The target was a globin from Alphaproteobacteria. The site was a mostly helical surface, with acidic side chains flanking a stretch of small and hydrophobic ones, and the binder was a 67-residue minibinder that met it with two helices. All structures and binding effects here came from computed models of the interface, and none was measured.

Target sequence: MNADLIEQSLELAAERCEDLTPLVYARLFADHPEMEALFWDDKNWAIRGEMLAQVFSAILDFIGERLYASTLIQTEVITHAGYDVPPDVFAIFFSTVAATLKDVVGGDWTPAIDQAWTKLLADLDYYVTHPNQAETVGVTV

Starting binder: GPEEERERNERLAAKILRFIERVVGTIERLANSADDSERNRRRIRLLALVLQPFPRQLAKHMRELAQ

Backbone model:
Amino acid sequence: MNADLIEQSLELAAERCEDLTPLVYARLFADHPEMEALFWDDKNWAIRGEMLAQVFSAILDFIGERLYASTLIQTEVITHAGYDVPPDVFAIFFSTVAATLKDVVGGDWTPAIDQAWTKLLADLDYYVTHPNQAETVGVTV
Amino acid sequence: GPEEERERNERLAAKILRFIERVVGTIERLANSADDSERNRRRIRLLALVLQPFPRQLAKHMRELAQ
């Protein structure tokens, strides 16, 4: 995974869009109308911005020092499963963020940036689908 | 009830504080690093942008606790 390309794309998006939050959630609900019930509360737009900022913080940690990002993702998946929120919601949210960034960056979203994001999303999905896995896979009974 | 709402606001404020501490900690490590690369300067800029909205959100939760 090329961390430099992820960071460049994030900076391009920040130069071109002051607030990504309404764009991310508009795309999420357009592409996945069933998810509106999970996130919709007109009084909680600030909460939506907080969730998105935590996602970007986790991405920046994951492509950097990896101090907390995998544990944060796994913990959030477990916590939301307690609310009957399936883990697919996290993968959909990550892919929605990437698609929104692609639209904002536009023509400067090179094939190399696209490949870097594809790899990043796959790497993050491991922790979405293995929320109880600390280090090793295939603990036998 | 009012006690349950206060406890919820305390948990939300604590979550935001932990988030701020993580991001600030990373910024400090990068700023104190001997590695003064353009990549590390960009990482600091991105982390500062991520952090920007949260002092206001924290203040909101703290005001609600003081009602």

Each mutant was compared with the baseline, the best design up to that point. Mutations were always in the binder.

Arg22 to Phe, in the first helix, reduced predicted binding. The arginine had rested against target Tyr68, and the mutant could not be placed reliably, so nothing suggested that aromatic stacking could replace that contact.

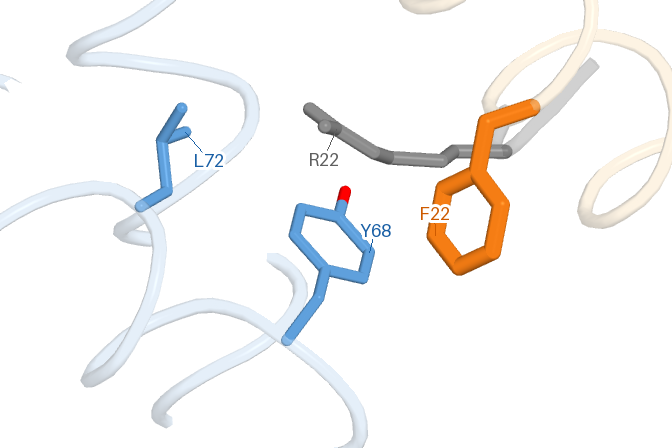
Arg22 to Phe near target Tyr68 and Leu72, with the old side chain gray, the new one orange and target residues blue. Here and below, any dashes link polar atoms that lie close in one sampled model; only those that persist from model to model count as bonds in the text.

Arg42 to Ala, in the second helix, was predicted to be severely damaging. Arg42 had formed a salt bridge with target Asp4 and lain along Glu7, Gln8 and Glu11. Alanine offered this acidic patch neither charge nor reach, which probably explained why no dependable pose emerged.

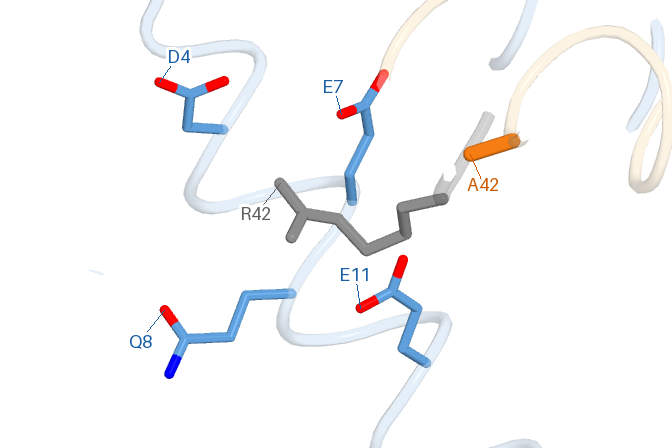
Arg42 to Ala beside target Asp4, Glu7, Gln8 and Glu11.

Leu46 to Glu was predicted to destabilize the complex greatly. This second-helix leucine had nestled against target Leu10 and Leu60, as well as Glu7 and Glu11. The mutant's position was uncertain, but a carboxylate would be expected to suit neither the greasy neighbours nor the acidic ones.

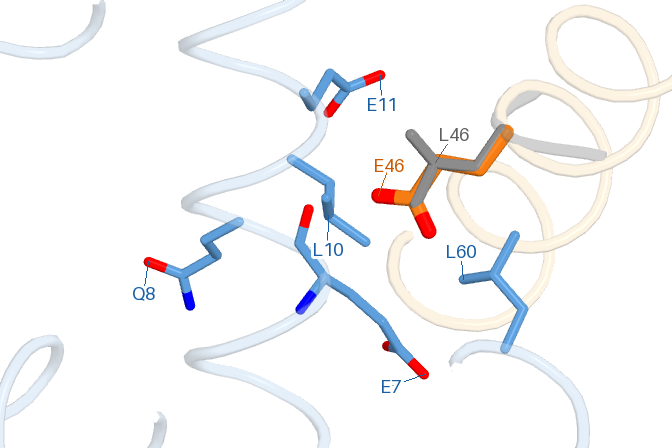
Leu46 to Glu, laid onto the baseline pose, with target Glu7, Gln8, Leu10, Glu11 and Leu60.

Leu46 to His sharply reduced predicted binding too, and gave no convincing arrangement. A flat, polar ring was presumably a poor partner for the target's leucines, even without a negative charge.

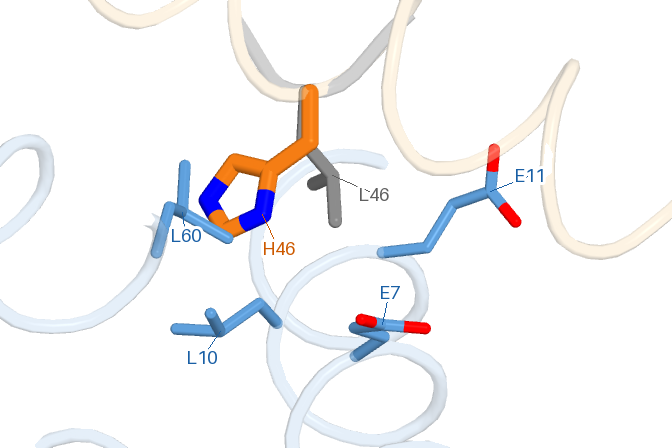
Leu46 to His, laid onto the baseline pose, with target Glu7, Leu10, Glu11 and Leu60.

Leu46 to Ile was predicted to be very damaging, with the binder's placement unresolved. Isoleucine kept the size and hydrophobicity but branched closer to the backbone, suggesting that this spot depended on shape as well.

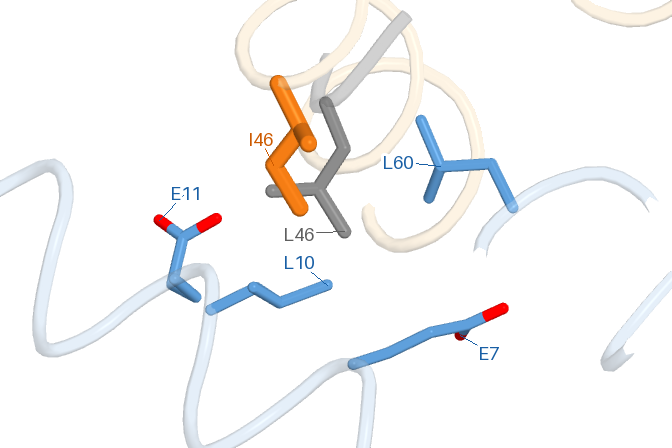
Leu46 to Ile among target Glu7, Leu10, Glu11 and Leu60.

Arg39 to Ser lowered predicted binding. From early in the second helix, the arginine had made a salt bridge with target Glu7 and a hydrogen bond to the backbone of Ile63. Serine was probably too short for either, though its model was too uncertain to show this.

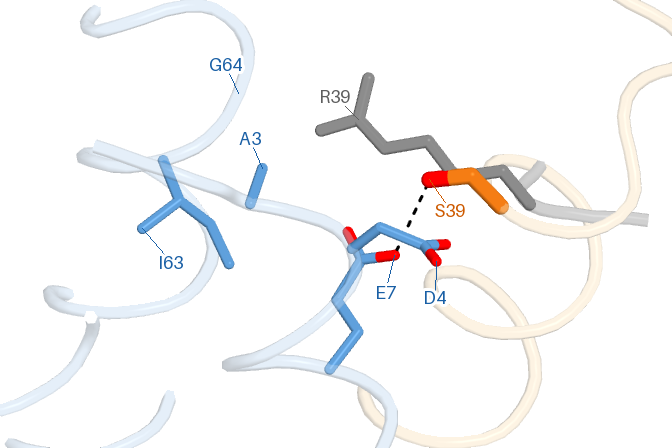
Arg39 to Ser near target Asp4, Glu7, Ile63 and Gly64.

Arg42 to Lys was predicted to be strongly destabilizing and yielded no trustworthy pose. Since the positive charge remained, the target's acidic patch seemed to need arginine's broad guanidinium group, which can donate hydrogen bonds in several directions.

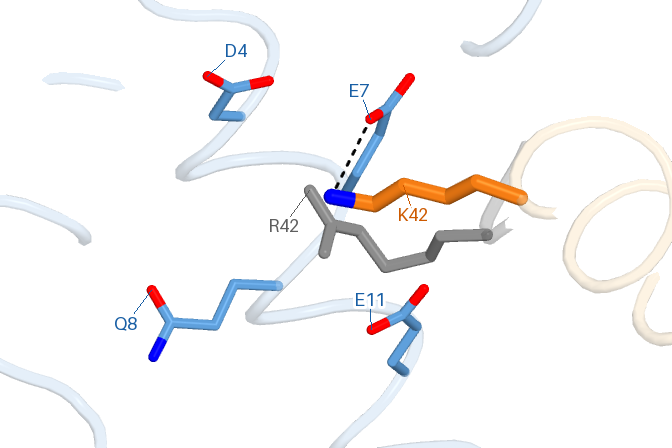
Arg42 to Lys beside target Asp4, Glu7, Gln8 and Glu11.

Leu46 to Ala greatly reduced predicted binding, leaving the interface undefined. A methyl group likely could not fill the space against target Leu10 and Leu60. Smaller, polar, charged and differently branched replacements had thus all fallen well short of leucine.

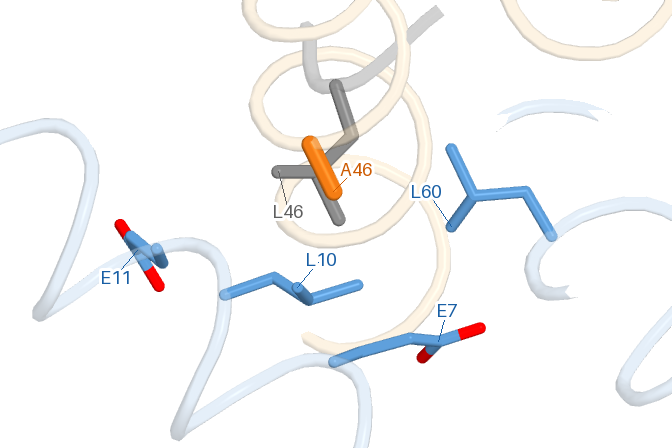
Leu46 to Ala among target Glu7, Leu10, Glu11 and Leu60.

Val50 to Ala was predicted to be damaging. One turn beyond Leu46, the valine had touched target Ala53. No reliable pose was found for the mutant, but trimming the side chain plausibly removed useful hydrophobic packing.

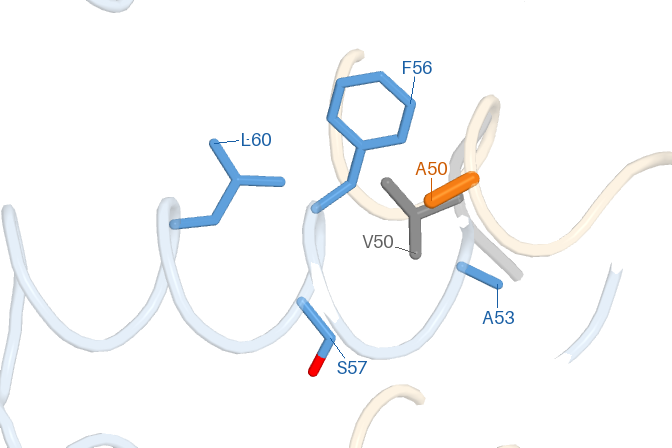
Val50 to Ala facing target Ala53, Phe56, Ser57 and Leu60.

Phe19 to Gly greatly improved predicted binding and became the baseline. The first-helix phenylalanine had pressed against target Ala53, Gln54 and Ser57, whereas glycine only grazed Gln54. Elsewhere, binder Lys15 gained a backbone hydrogen bond to target Gln54, binder Val50 reached target Phe56, and binder Phe54 met target Gln54. Glycine usually costs helix stability, so the likely explanation was that the bulky ring had kept its neighbours from seating closely.

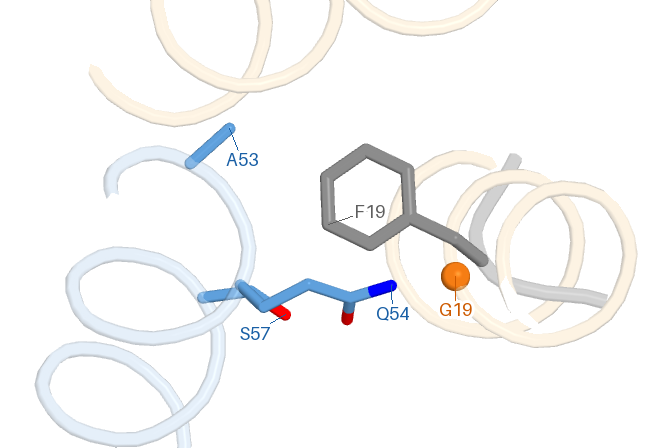
Phe19 to Gly opposite target Ala53, Gln54 and Ser57.

Arg22 to Leu, made with Gly19 in place, was predicted to be highly damaging, and its binding geometry was unclear. As with phenylalanine, a hydrophobic side chain did not substitute for arginine against target Tyr68, perhaps because a positive charge suited both that ring and the acidic surface.

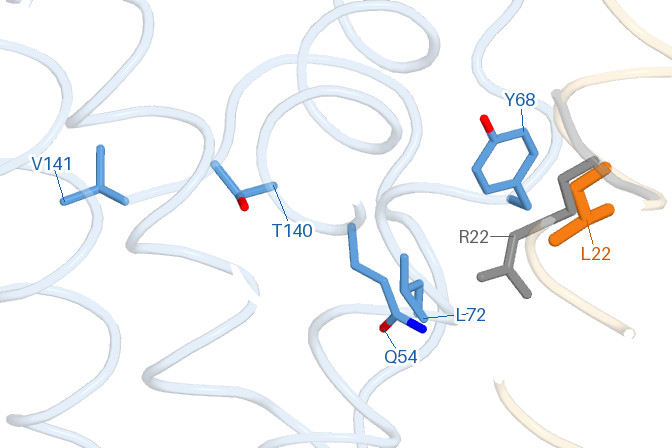
Arg22 to Leu near target Gln54, Tyr68 and Leu72.

Gln57 to Arg reduced predicted binding. The second-helix glutamine had leaned on target Glu50, while arginine touched Gly49 and hydrogen-bonded to the backbone of Trp45. Binder Leu12 and Lys15 picked up contact with target Glu50, but binder Phe54 lost its packing against target Gln54. That loss may have mattered, although the contacts did not clearly explain the result.

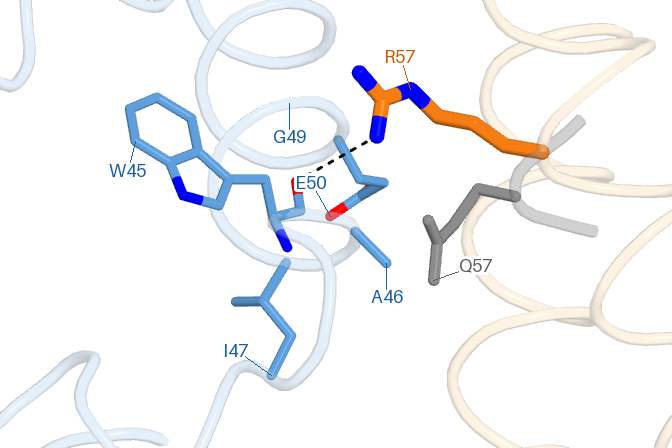
Gln57 to Arg near target Trp45, Gly49 and Glu50.

Arg45 to Thr was predicted to destabilize the complex severely. The salt bridge from this second-helix position to target Glu11 disappeared, and threonine found no lasting contact. Binder Lys15 also lost its backbone hydrogen bond to target Gln54, hinting that the charge pair had helped to position the whole binder.

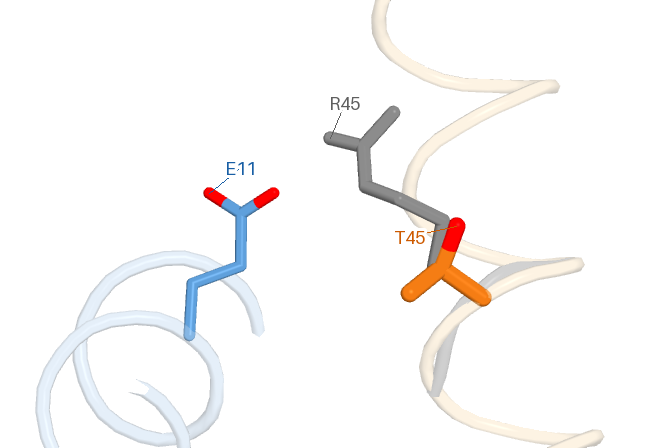
Arg45 to Thr opposite target Glu11.

Arg42 to Ala, repeated on the Gly19 baseline, again cut predicted binding steeply. Here the arginine had formed salt bridges with target Asp4 and Glu7, and without it the binder had no well-defined position. The gains around Gly19 apparently could not compensate.

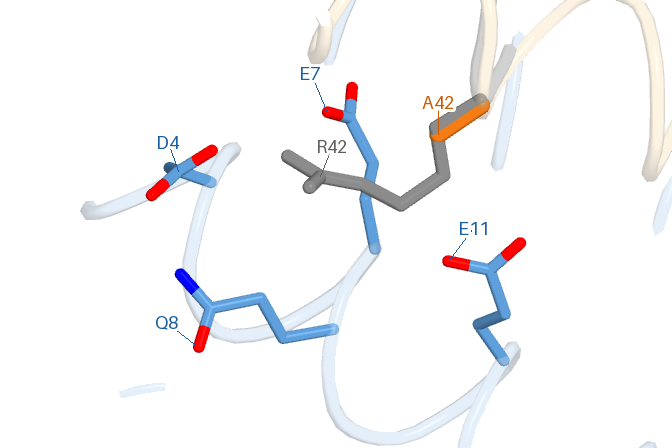
Arg42 to Ala, laid onto the Gly19 baseline pose, with target Asp4, Glu7, Gln8 and Glu11.

Phe54 to Ile was predicted to be very damaging. The second-helix ring had covered target Ala53 and Gln54, but isoleucine scarcely reached Ala53. Binder Val50 also lost contact with target Ser57, as did binder Gln57 with target Glu50. Bulk near target Ala53 thus appeared useful from position 54, though it had seemed obstructive from position 19.

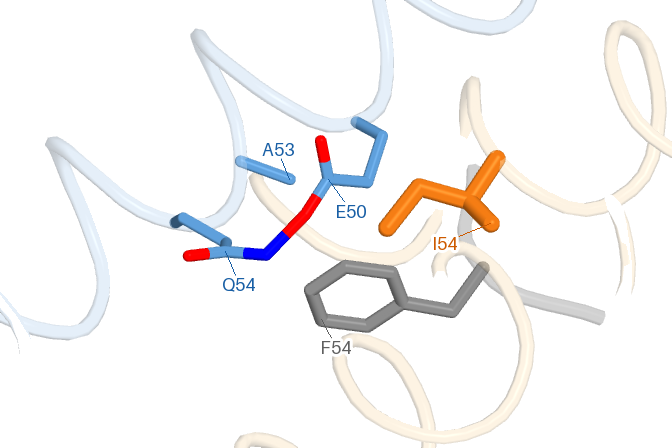
Phe54 to Ile facing target Glu50, Ala53 and Gln54.

Pro53 to Met was predicted to be advantageous and joined Gly19 in the baseline. Proline had only brushed target Ala53, whereas methionine settled against Leu52, Ala53 and Phe56. Its flexible, nonpolar chain probably filled this patch better, and removing a proline may also have steadied the second helix. Binder Arg8 gained a salt bridge with target Asp41, although binder Arg39 lost its hydrogen bond to target Ile63 and binder Gln57 left target Glu50.

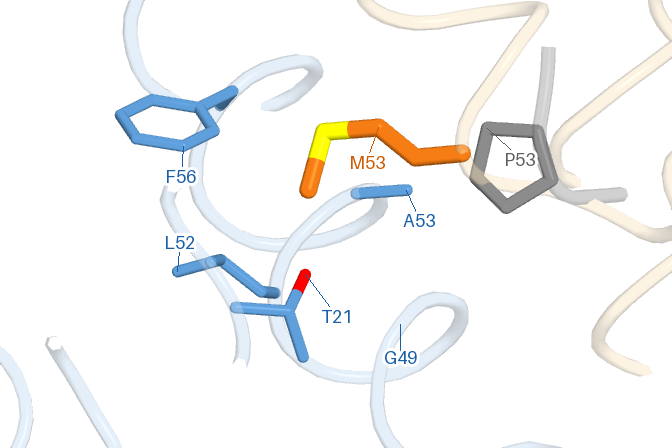
Pro53 to Met near target Leu52, Ala53 and Phe56.

His61 to Val improved predicted binding and was kept. Near the end of the second helix, histidine had made no consistent contact, and valine only skimmed target Ala46. The benefit was probably indirect, since neighbouring binder Lys60 now hydrogen-bonded to the backbone of target Asn44 and lay against Asn44 and Ala46.

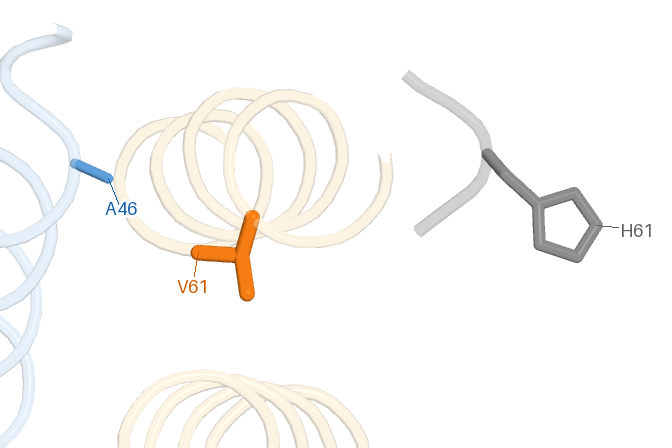
His61 to Val near target Ala46, with the old binder laid onto the new pose.

The best design overall combined Phe19 to Gly, Pro53 to Met and His61 to Val. Its interface was confidently modelled, and its predicted binding was greatly improved over the start.

Final binder: GPEEERERNERLAAKILRGIERVVGTIERLANSADDSERNRRRIRLLALVLQMFPRQLAKVMRELAQ

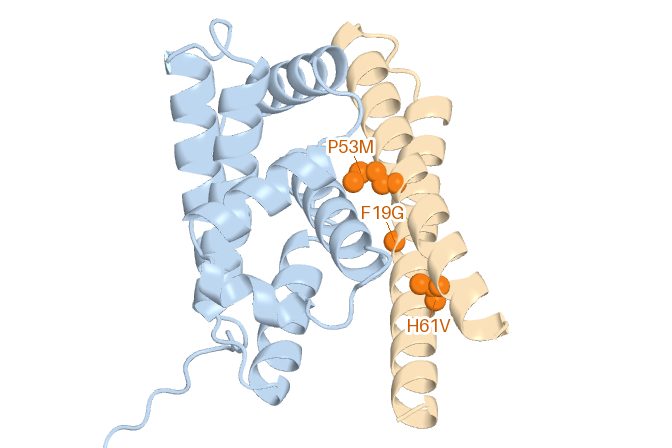
The whole final complex, with the target pale blue, the binder pale orange and side chains that differ from the start as orange spheres.

For this target, the predictions favored arginines at binder positions 39, 42 and 45, facing the target's acidic Asp4, Glu7 and Glu11, and another at position 22 against target Tyr68. In the centre they favored closely fitted hydrophobic side chains: binder Leu46 against target Leu10 and Leu60, then binder Val50, Met53 and Phe54 along the target helix from Leu52 to Ser57. They also preferred glycine to a bulky ring at binder position 19, and valine to histidine at 61, beside Lys60. The choices they disfavored were proline at 53, smaller side chains at 50 or 54, and every tested replacement of those arginines or Leu46, even ones as conservative as lysine at 42 and isoleucine at 46.